Mutations in a minibinder against a fungal jacalin-type lectin domain

The target was a jacalin-type lectin domain-containing protein from Chytriomycetaceae.

Target sequence: MQGLHEAQVLSIVHGPTGSGGSPFDDLSAVPGGRTIEYIHRITGSSGLFWNTHALSLQFFYILDNGSEWTPGPRGDPANLQHAQLFDLTFHPTDDIASATVWNAYSHEIGRIVSGIEFHYTNKTRPGFKGKTVVGTVSPEFAANIVLPGRVVCSKGRAGMVLDGLQFYHLAGNCV

Starting binder sequence: MTLKEVVAANAEMFNKAFKSPEELLEVLKEAKKMDVNGQIKYYRKLYKRKKKEEPERYKDVTKRDFFLLMYKLFLAFKKQ

Modelled complex:
């Protein structure tokens, strides 16, 4: 038993929303009766889609019962030219403090996700500040989305590639 | 998947975008001579021309639809 605590309030930081792909929402897809504790692992590929930087990825979450769960892949690495694989794992003591979603724009295919930058701390290393990036980060093509609380899970849009990405985060009035 | 299988899997959009498999093959053969930047320019011109010449057929074909279709078809064509 994790002890008594109040219900956590999750909030969404809305990023740019295009019409590409199909919507997904990992919070609503969680197996019945379970809650997501944190993002454990992110796998995928970055590469080019119609000469535009793009991603495919898959989130792996740890649930309240300690099991690992994935809602499956978002995008298909077979659609990326010059694909570079990534496999990012966070320690259970890591805490994703913020994330920035970078977007690319193509006149023909619209807005798609080109990169994600995570900032994290670690409960066992006071003062430590980590940063990790998947995909491509460029100020010319991105809207920075700075999240005011800990990142929990994602929603967005995906099809042949990752079209849009937003995060649920703790609102800071729990715990 | 083969080209024929990809056409069948995308039949609704294929039938909006092209009059025949022969027309598609001519486009794909021309596109094979190009790099990705050349293909973007070629498909952009082709889409504009088809939308102007066949407006009823293309009224429900967006530029995005056309580019996504061509990506799938060319990928299959290149593998043959």
């Amino acid at each position: 038993m994790q002890g008594l605590h109040e219900a956590q309030v999750l909030s969404i930081v809305h990023g740019p929303t295009g019409s590409g792909g199909s919507p997904f929402d990992d919070l609503s897809a969680v197996p019945g009766g379970r809650t997501i504790e944190y993002i454990h692992r992110i796998t995928g590929s970055s590469g080019l889609f119609w000469n535009t930087h793009a991603l495919s990825l898959q989130f792996f979450y740890i649930l309240d019962n300690g099991s690992e769960w994935t809602p499956g892949p978002r995008g298909d690495p077979a659609n990326l030219q010059h694909a570079q694989l990534f496999d990012l794992t966070f320690h259970p003591t890591d805490d994703i403090a913020s994330a920035t979603v970078w977007n690319a724009y193509s006149h023909e295919i619209g807005r798609i996700v080109s990169g994600i930058e995570f900032h994290y701390t670690n409960k066992t290393r006071p003062g430590f500040k980590g940063k990790t990036v998947v995909g491509t980060v460029s100020p010319e093509f991105a809207a920075n989305i700075v999240l005011p609380g800990r990142v929990v899970c994602s929603k967005g849009r995906a099809g042949m590639v990752l079209d849009g990405l937003q995060f649920y985060h703790l609102a800071g009035n729990c715990v | 998947m083969t080209l024929k299988e990809v056409v069948a899997a995308n039949a609704e959009m294929f039938n909006k975008a092209f009059k025949s498999p022969e027309e598609l093959l001519e486009v794909l053969k021309e596109a094979k001579k190009m790099d990705v930047n050349g293909q973007i320019k070629y498909y952009r011109k082709l889409y504009k021309r088809k939308k102007k010449e066949e407006p009823e057929r293309y009224k429900d074909v967006t530029k995005r639809d056309f580019f996504l279709l061509m990506y799938k078809l060319f990928l299959a064509f290149k593998k043959q």

All structures and binding outcomes described here were computed, and none was confirmed by experiment.

The first design combined Y43F and L68E. The binder's Y43 had rested against target W50, and its L68 against target F49 and M160. For this variant, predicted binding improved, and it became the current lead. F43 still met W50, E68 kept the M160 contact, and binder I40 now reached target E108. The gain came despite the like charge of target D163 near E68, and could not be assigned to either mutation alone.

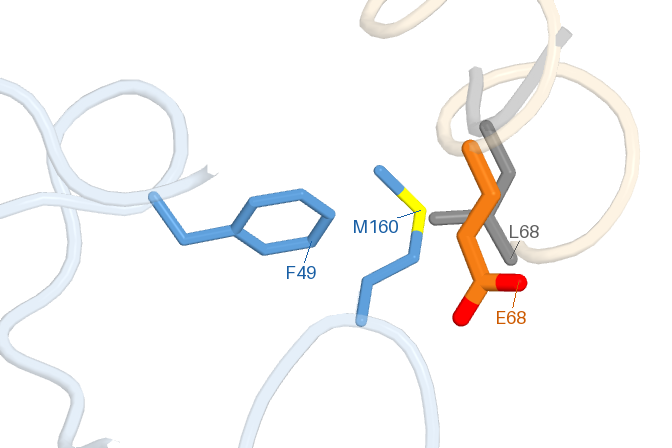
L68E beside target F49 and M160, with the old side chain in gray, the new one in orange and target residues in blue. Throughout, dashed lines are the polar contacts of just the one model drawn; the text follows the consensus of the predictions, so the two can differ.

L75Y replaced a binder leucine that only grazed target A78 and Q81. Under this variant, the modelled interaction was favored, and the mutation was kept. Y75 lay against Q81, suggesting that the longer side chain bridged a gap at the edge of the interface.

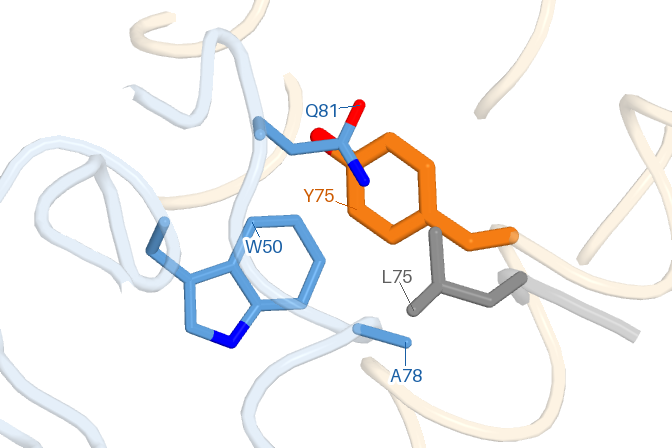
L75Y with target W50, A78 and Q81.

Y71N altered a binder tyrosine that hydrogen-bonded to the backbone of target L48 and N79 and contacted F49, W50, N79, Q81 and M160. Introducing it brought a steep decline in predicted binding. N71 still touched F49, W50 and M160 but made neither hydrogen bond. Binder F67 also lost its backbone hydrogen bond to W50, and E68 lost a contact it had by then formed with F49. A small amide probably could not fill the space left by the ring.

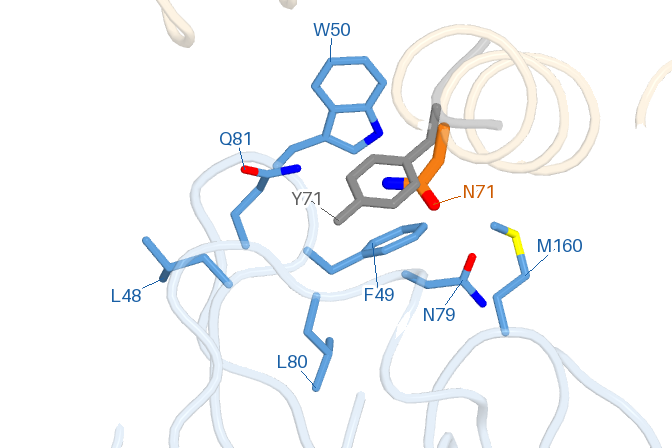
Y71N among target L48, F49, W50, N79, Q81 and M160.

V36T placed a hydroxyl group on a binder residue that touched target W50. In a word, the predicted effect was neutral, and the current lead stayed. T36 preserved the contact, probably because threonine and valine have nearly the same branched shape.

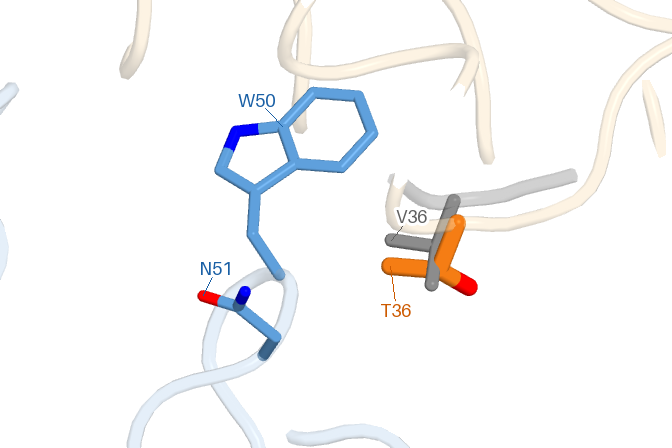
V36T beside target W50 and N51.

Y71Q put a longer amide in place of the tyrosine that bonded to target L48 and N79 and lay against F49, W50 and M160. The prediction strongly disfavored complex formation. Q71 retained the latter contacts without the hydrogen bonds, and binder Y75 parted from target Q81. A new backbone hydrogen bond between binder R64 and target E108 did not compensate. Extra length was apparently no substitute for a flat aromatic face.

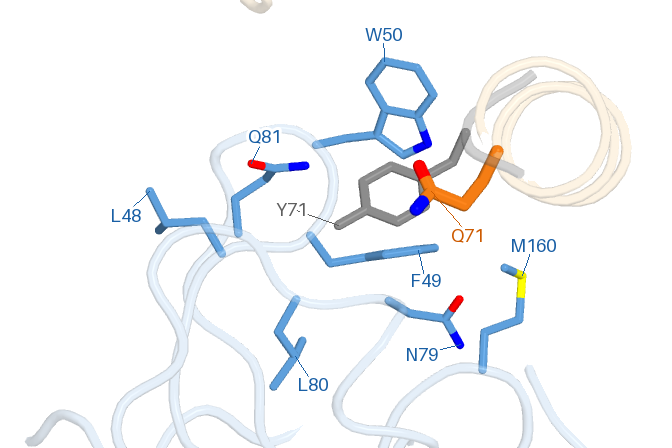
Y71Q among target L48, F49, W50, N79, Q81 and M160.

R64L and E68M were made together. Binder R64 had formed a salt bridge with target D163 and both touched I109 and hydrogen-bonded to its backbone, while E68 lay against target F49 and M160. On evaluation, the pair severely hurt computed binding. No reliable bound arrangement emerged. Leucine can supply neither the charge nor the side-chain hydrogen bonds of arginine, a plausible cause, although E68M may have contributed.

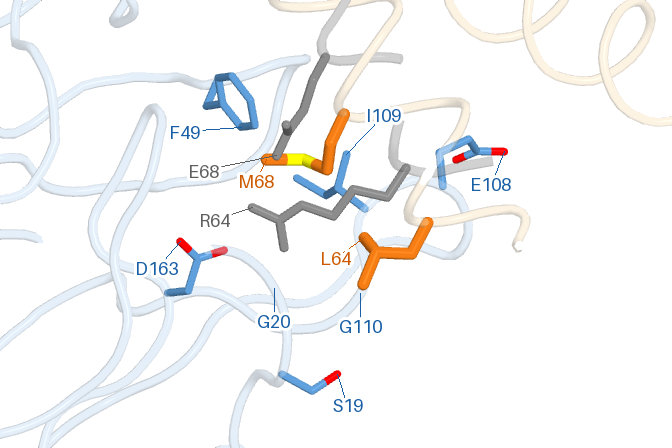
R64L and E68M near target F49, E108, I109 and D163.

F43I exchanged the binder ring adjoining target W50 for a branched aliphatic group. For this variant, predicted binding persisted essentially unchanged, and F43 was retained. I43 also contacted W50, so nonpolar bulk seemed sufficient here, with or without a ring.

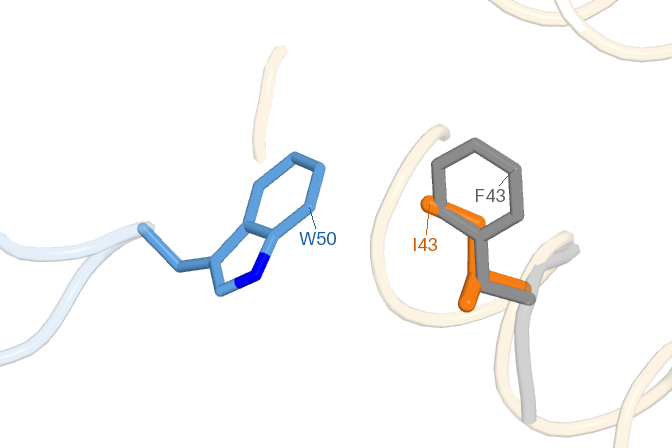
F43I beside target W50.

R64Q with E68D again changed the arginine that held target D163 and I109 and the glutamate that touched F49 and M160. Under this variant, the modelled interaction was heavily disfavored. The binder could not be placed with any certainty. Glutamine can donate hydrogen bonds but cannot form a salt bridge, and aspartate has less reach than glutamate; either shortcoming might have mattered.

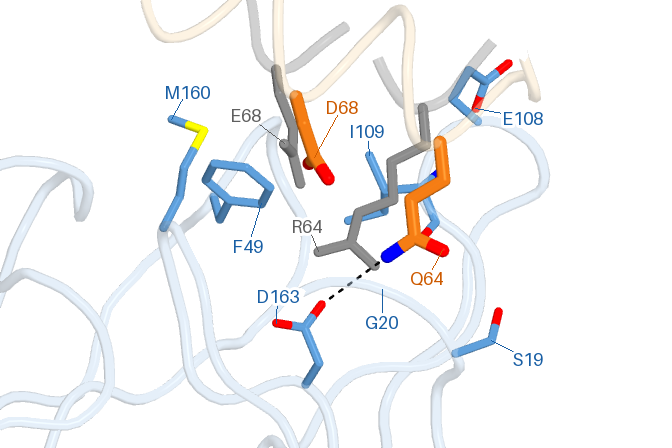
R64Q and E68D near target F49, E108, I109, M160 and D163.

K63R was paired with Y71H. Binder K63 had touched target E108, and Y71 had lain among F49, W50, N79, Q81 and M160, bonding to the L48 and N79 backbone. Introducing both gave an improvement in predicted binding and a new current lead. R63 kept the E108 contact and added a hydrogen bond to target H107. H71 lay against F49, W50, N79 and M160 and hydrogen-bonded to N79. Binder V36 gained contact with target N51, while Y75 left Q81. Unlike the amides, histidine offered an aromatic face along with a polar group, which may explain its fit, but this design did not separate the two mutations.

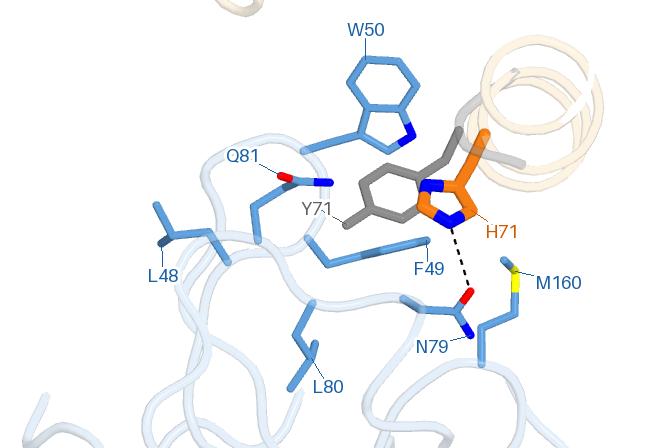
Y71H among target L48, F49, W50, N79, Q81 and M160.

F67A and H71E replaced two binder rings. F67 had contacted target W50 and E108, with a backbone hydrogen bond to W50, and H71 had bonded to N79 alongside F49, W50 and M160. In short, the predicted result was far worse. The complex had no dependable geometry, probably because much of the surface covering W50 and its neighbors had been removed at once.

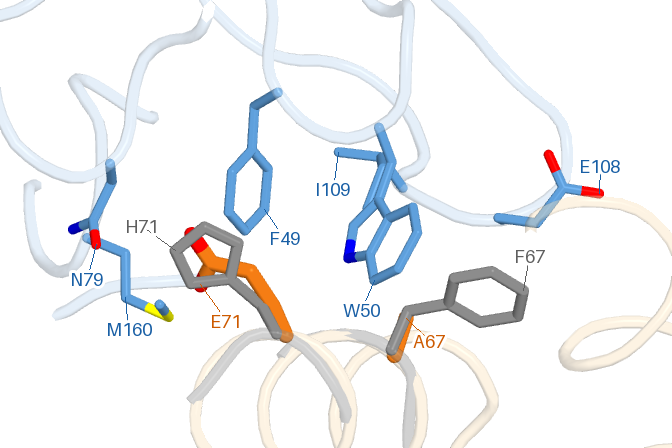
H71E and F67A, laid onto the earlier design's pose, with target F49, W50, N79, E108, I109 and M160.

I40A was combined with R44K. Binder I40 had touched target W50, N51 and E108, and R44 had formed a salt bridge with E108. The pair was predicted to disfavor complex formation sharply. No well-defined binding mode remained. Alanine may have left a cavity beside W50, and lysine, though still positive, lacks the broad hydrogen-bonding group of arginine. Their separate effects were unknown.

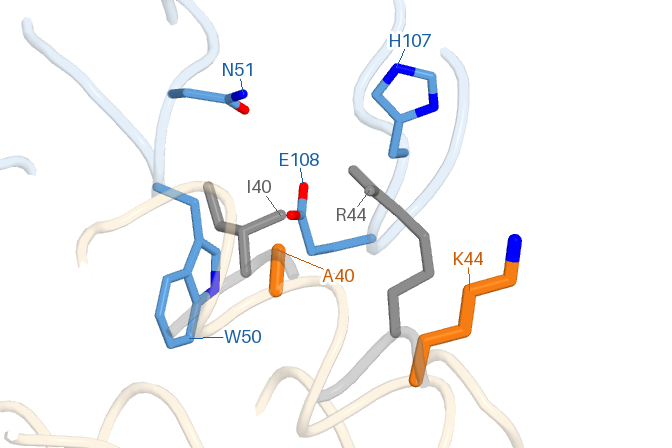
I40A and R44K near target W50, N51, H107 and E108.

P21Y changed a proline in the binder's second helix that had no persistent contact with the target. On evaluation, it hurt predicted binding and was dropped. Y21 did not engage the target either, so the contacts offered no explanation.

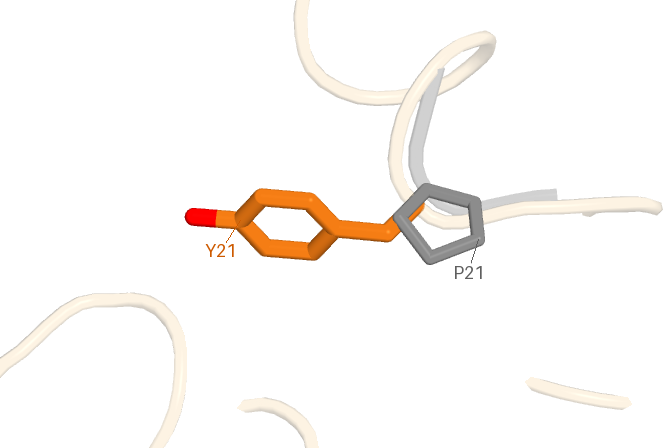
P21Y, with no target residue close enough to be drawn.

R64K and K72V altered the binder arginine that engaged target D163 and I109 and a lysine that rested on M160. For this variant, predicted binding deteriorated greatly. Its position on the target became uncertain. A positive charge at 64 was not enough in this pairing, perhaps because arginine could reach D163 and the I109 backbone together, though the shortening at 72 could also have been responsible.

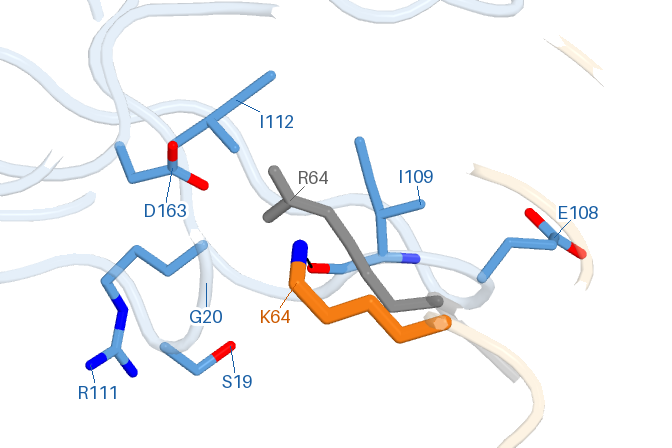
R64K near target E108, I109, R111, I112 and D163.

F43L and E68Q changed binder residues that touched target W50 and target F49 and M160, respectively. Under this variant, the modelled interaction was strongly disfavored. No trustworthy structure of the complex was obtained. The earlier tolerance of I43 cast some suspicion on E68Q, but leucine differs from isoleucine in shape, and the known contacts did not account for so large a loss.

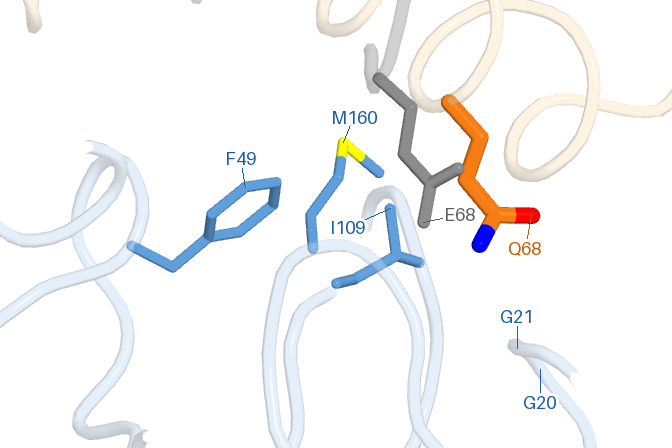
E68Q near target G20, G21, F49, I109 and M160.

K48E reversed a charge in the binder's third helix, at a position with no lasting target contact. Introducing it yielded an improvement in predicted binding, and this design became the current lead. E48 likewise stayed clear of the target. An effect on the lysine-rich binder's charge balance was conceivable, but no contact explained the gain.

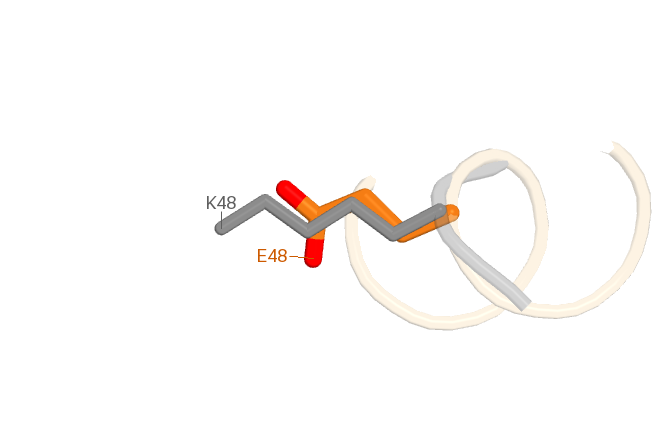
K48E, with no target residue close enough to be drawn.

H71Y restored tyrosine where binder H71 had bonded to target N79 and touched F49, W50 and M160. In a word, the prediction was worse, and histidine stayed. Y71 recovered its hydrogen bonds to the L48 and N79 backbone, and binder Y75 met target Q81 again. The added contacts did not explain the decline, but with R63 and E48 present, the smaller ring appeared to suit the site better.

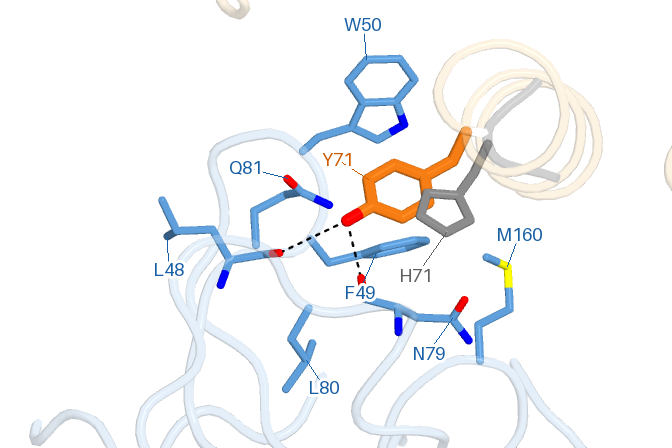
H71Y among target L48, F49, W50, N79, Q81 and M160.

V36Y was made with Y75I. Binder V36 had contacted target W50 and N51, while Y75 only brushed A78. Together they were predicted to disfavor complex formation by a wide margin. Y36 hydrogen-bonded to the backbone of W50 and N51 and reached Q81, but I75 had no stable contact, and binder I40 lost target E108. The bulky ring at 36 may have shifted the binder, or the ring at 75 may have been missed.

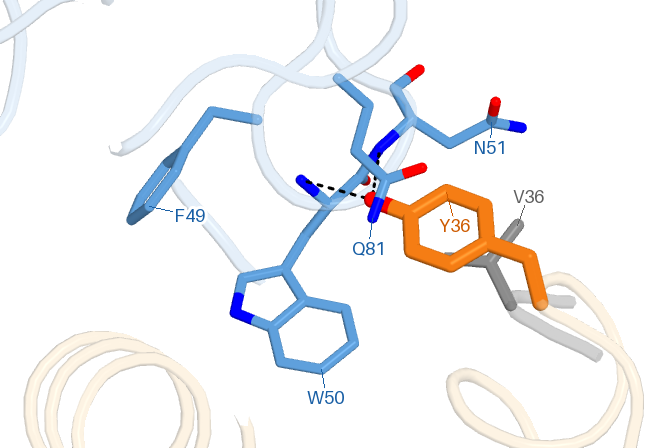
V36Y with target F49, W50, N51 and Q81.

The best design overall was the one completed by K48E, carrying Y43F, K48E, K63R, L68E, Y71H and L75Y. Its predicted binding was far better than that of the starting binder, and its interface was modelled with confidence.

Final binder sequence: MTLKEVVAANAEMFNKAFKSPEELLEVLKEAKKMDVNGQIKYFRKLYERKKKEEPERYKDVTRRDFFELMHKLFYAFKKQ

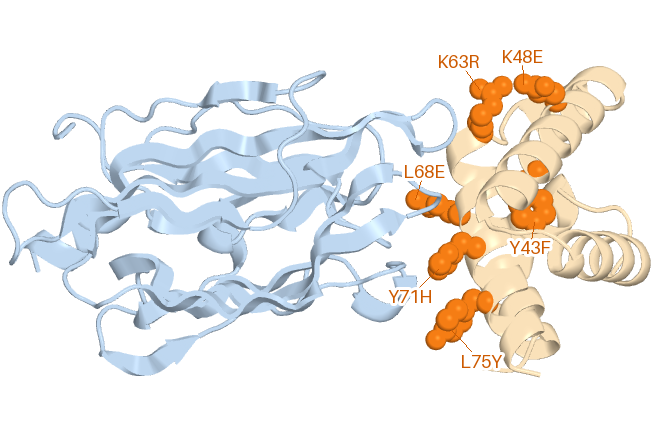
The final complex, with the target in pale blue, the binder in pale orange and the side chains that differ from the start as orange spheres.

The predictions favored a binder whose third and fifth helices covered target W50, F49 and M160. Binder V36, I40, F43 and F67 surrounded W50, with threonine tolerated at 36 and isoleucine at 43, while N37 hydrogen-bonded to target N51. The clearest preference was for an aromatic ring at 71, ideally a histidine bonding to target N79. Binder E68 and K72 adjoined M160. Tyrosine was preferred to leucine at 75, although its Q81 contact did not last, and glutamate to lysine at 48, away from the interface.

The predictions also favored arginines facing the target's polar residues: R44 to E108, R63 to H107 and E108, and R64 to D163 and the I109 backbone. They argued against amides at 71 and against P21Y. Replacing R64 or E68, trimming I40 or F67, R44K and enlarging V36 all accompanied large predicted losses, but only in double mutants, so those cautions applied less certainly to each position alone.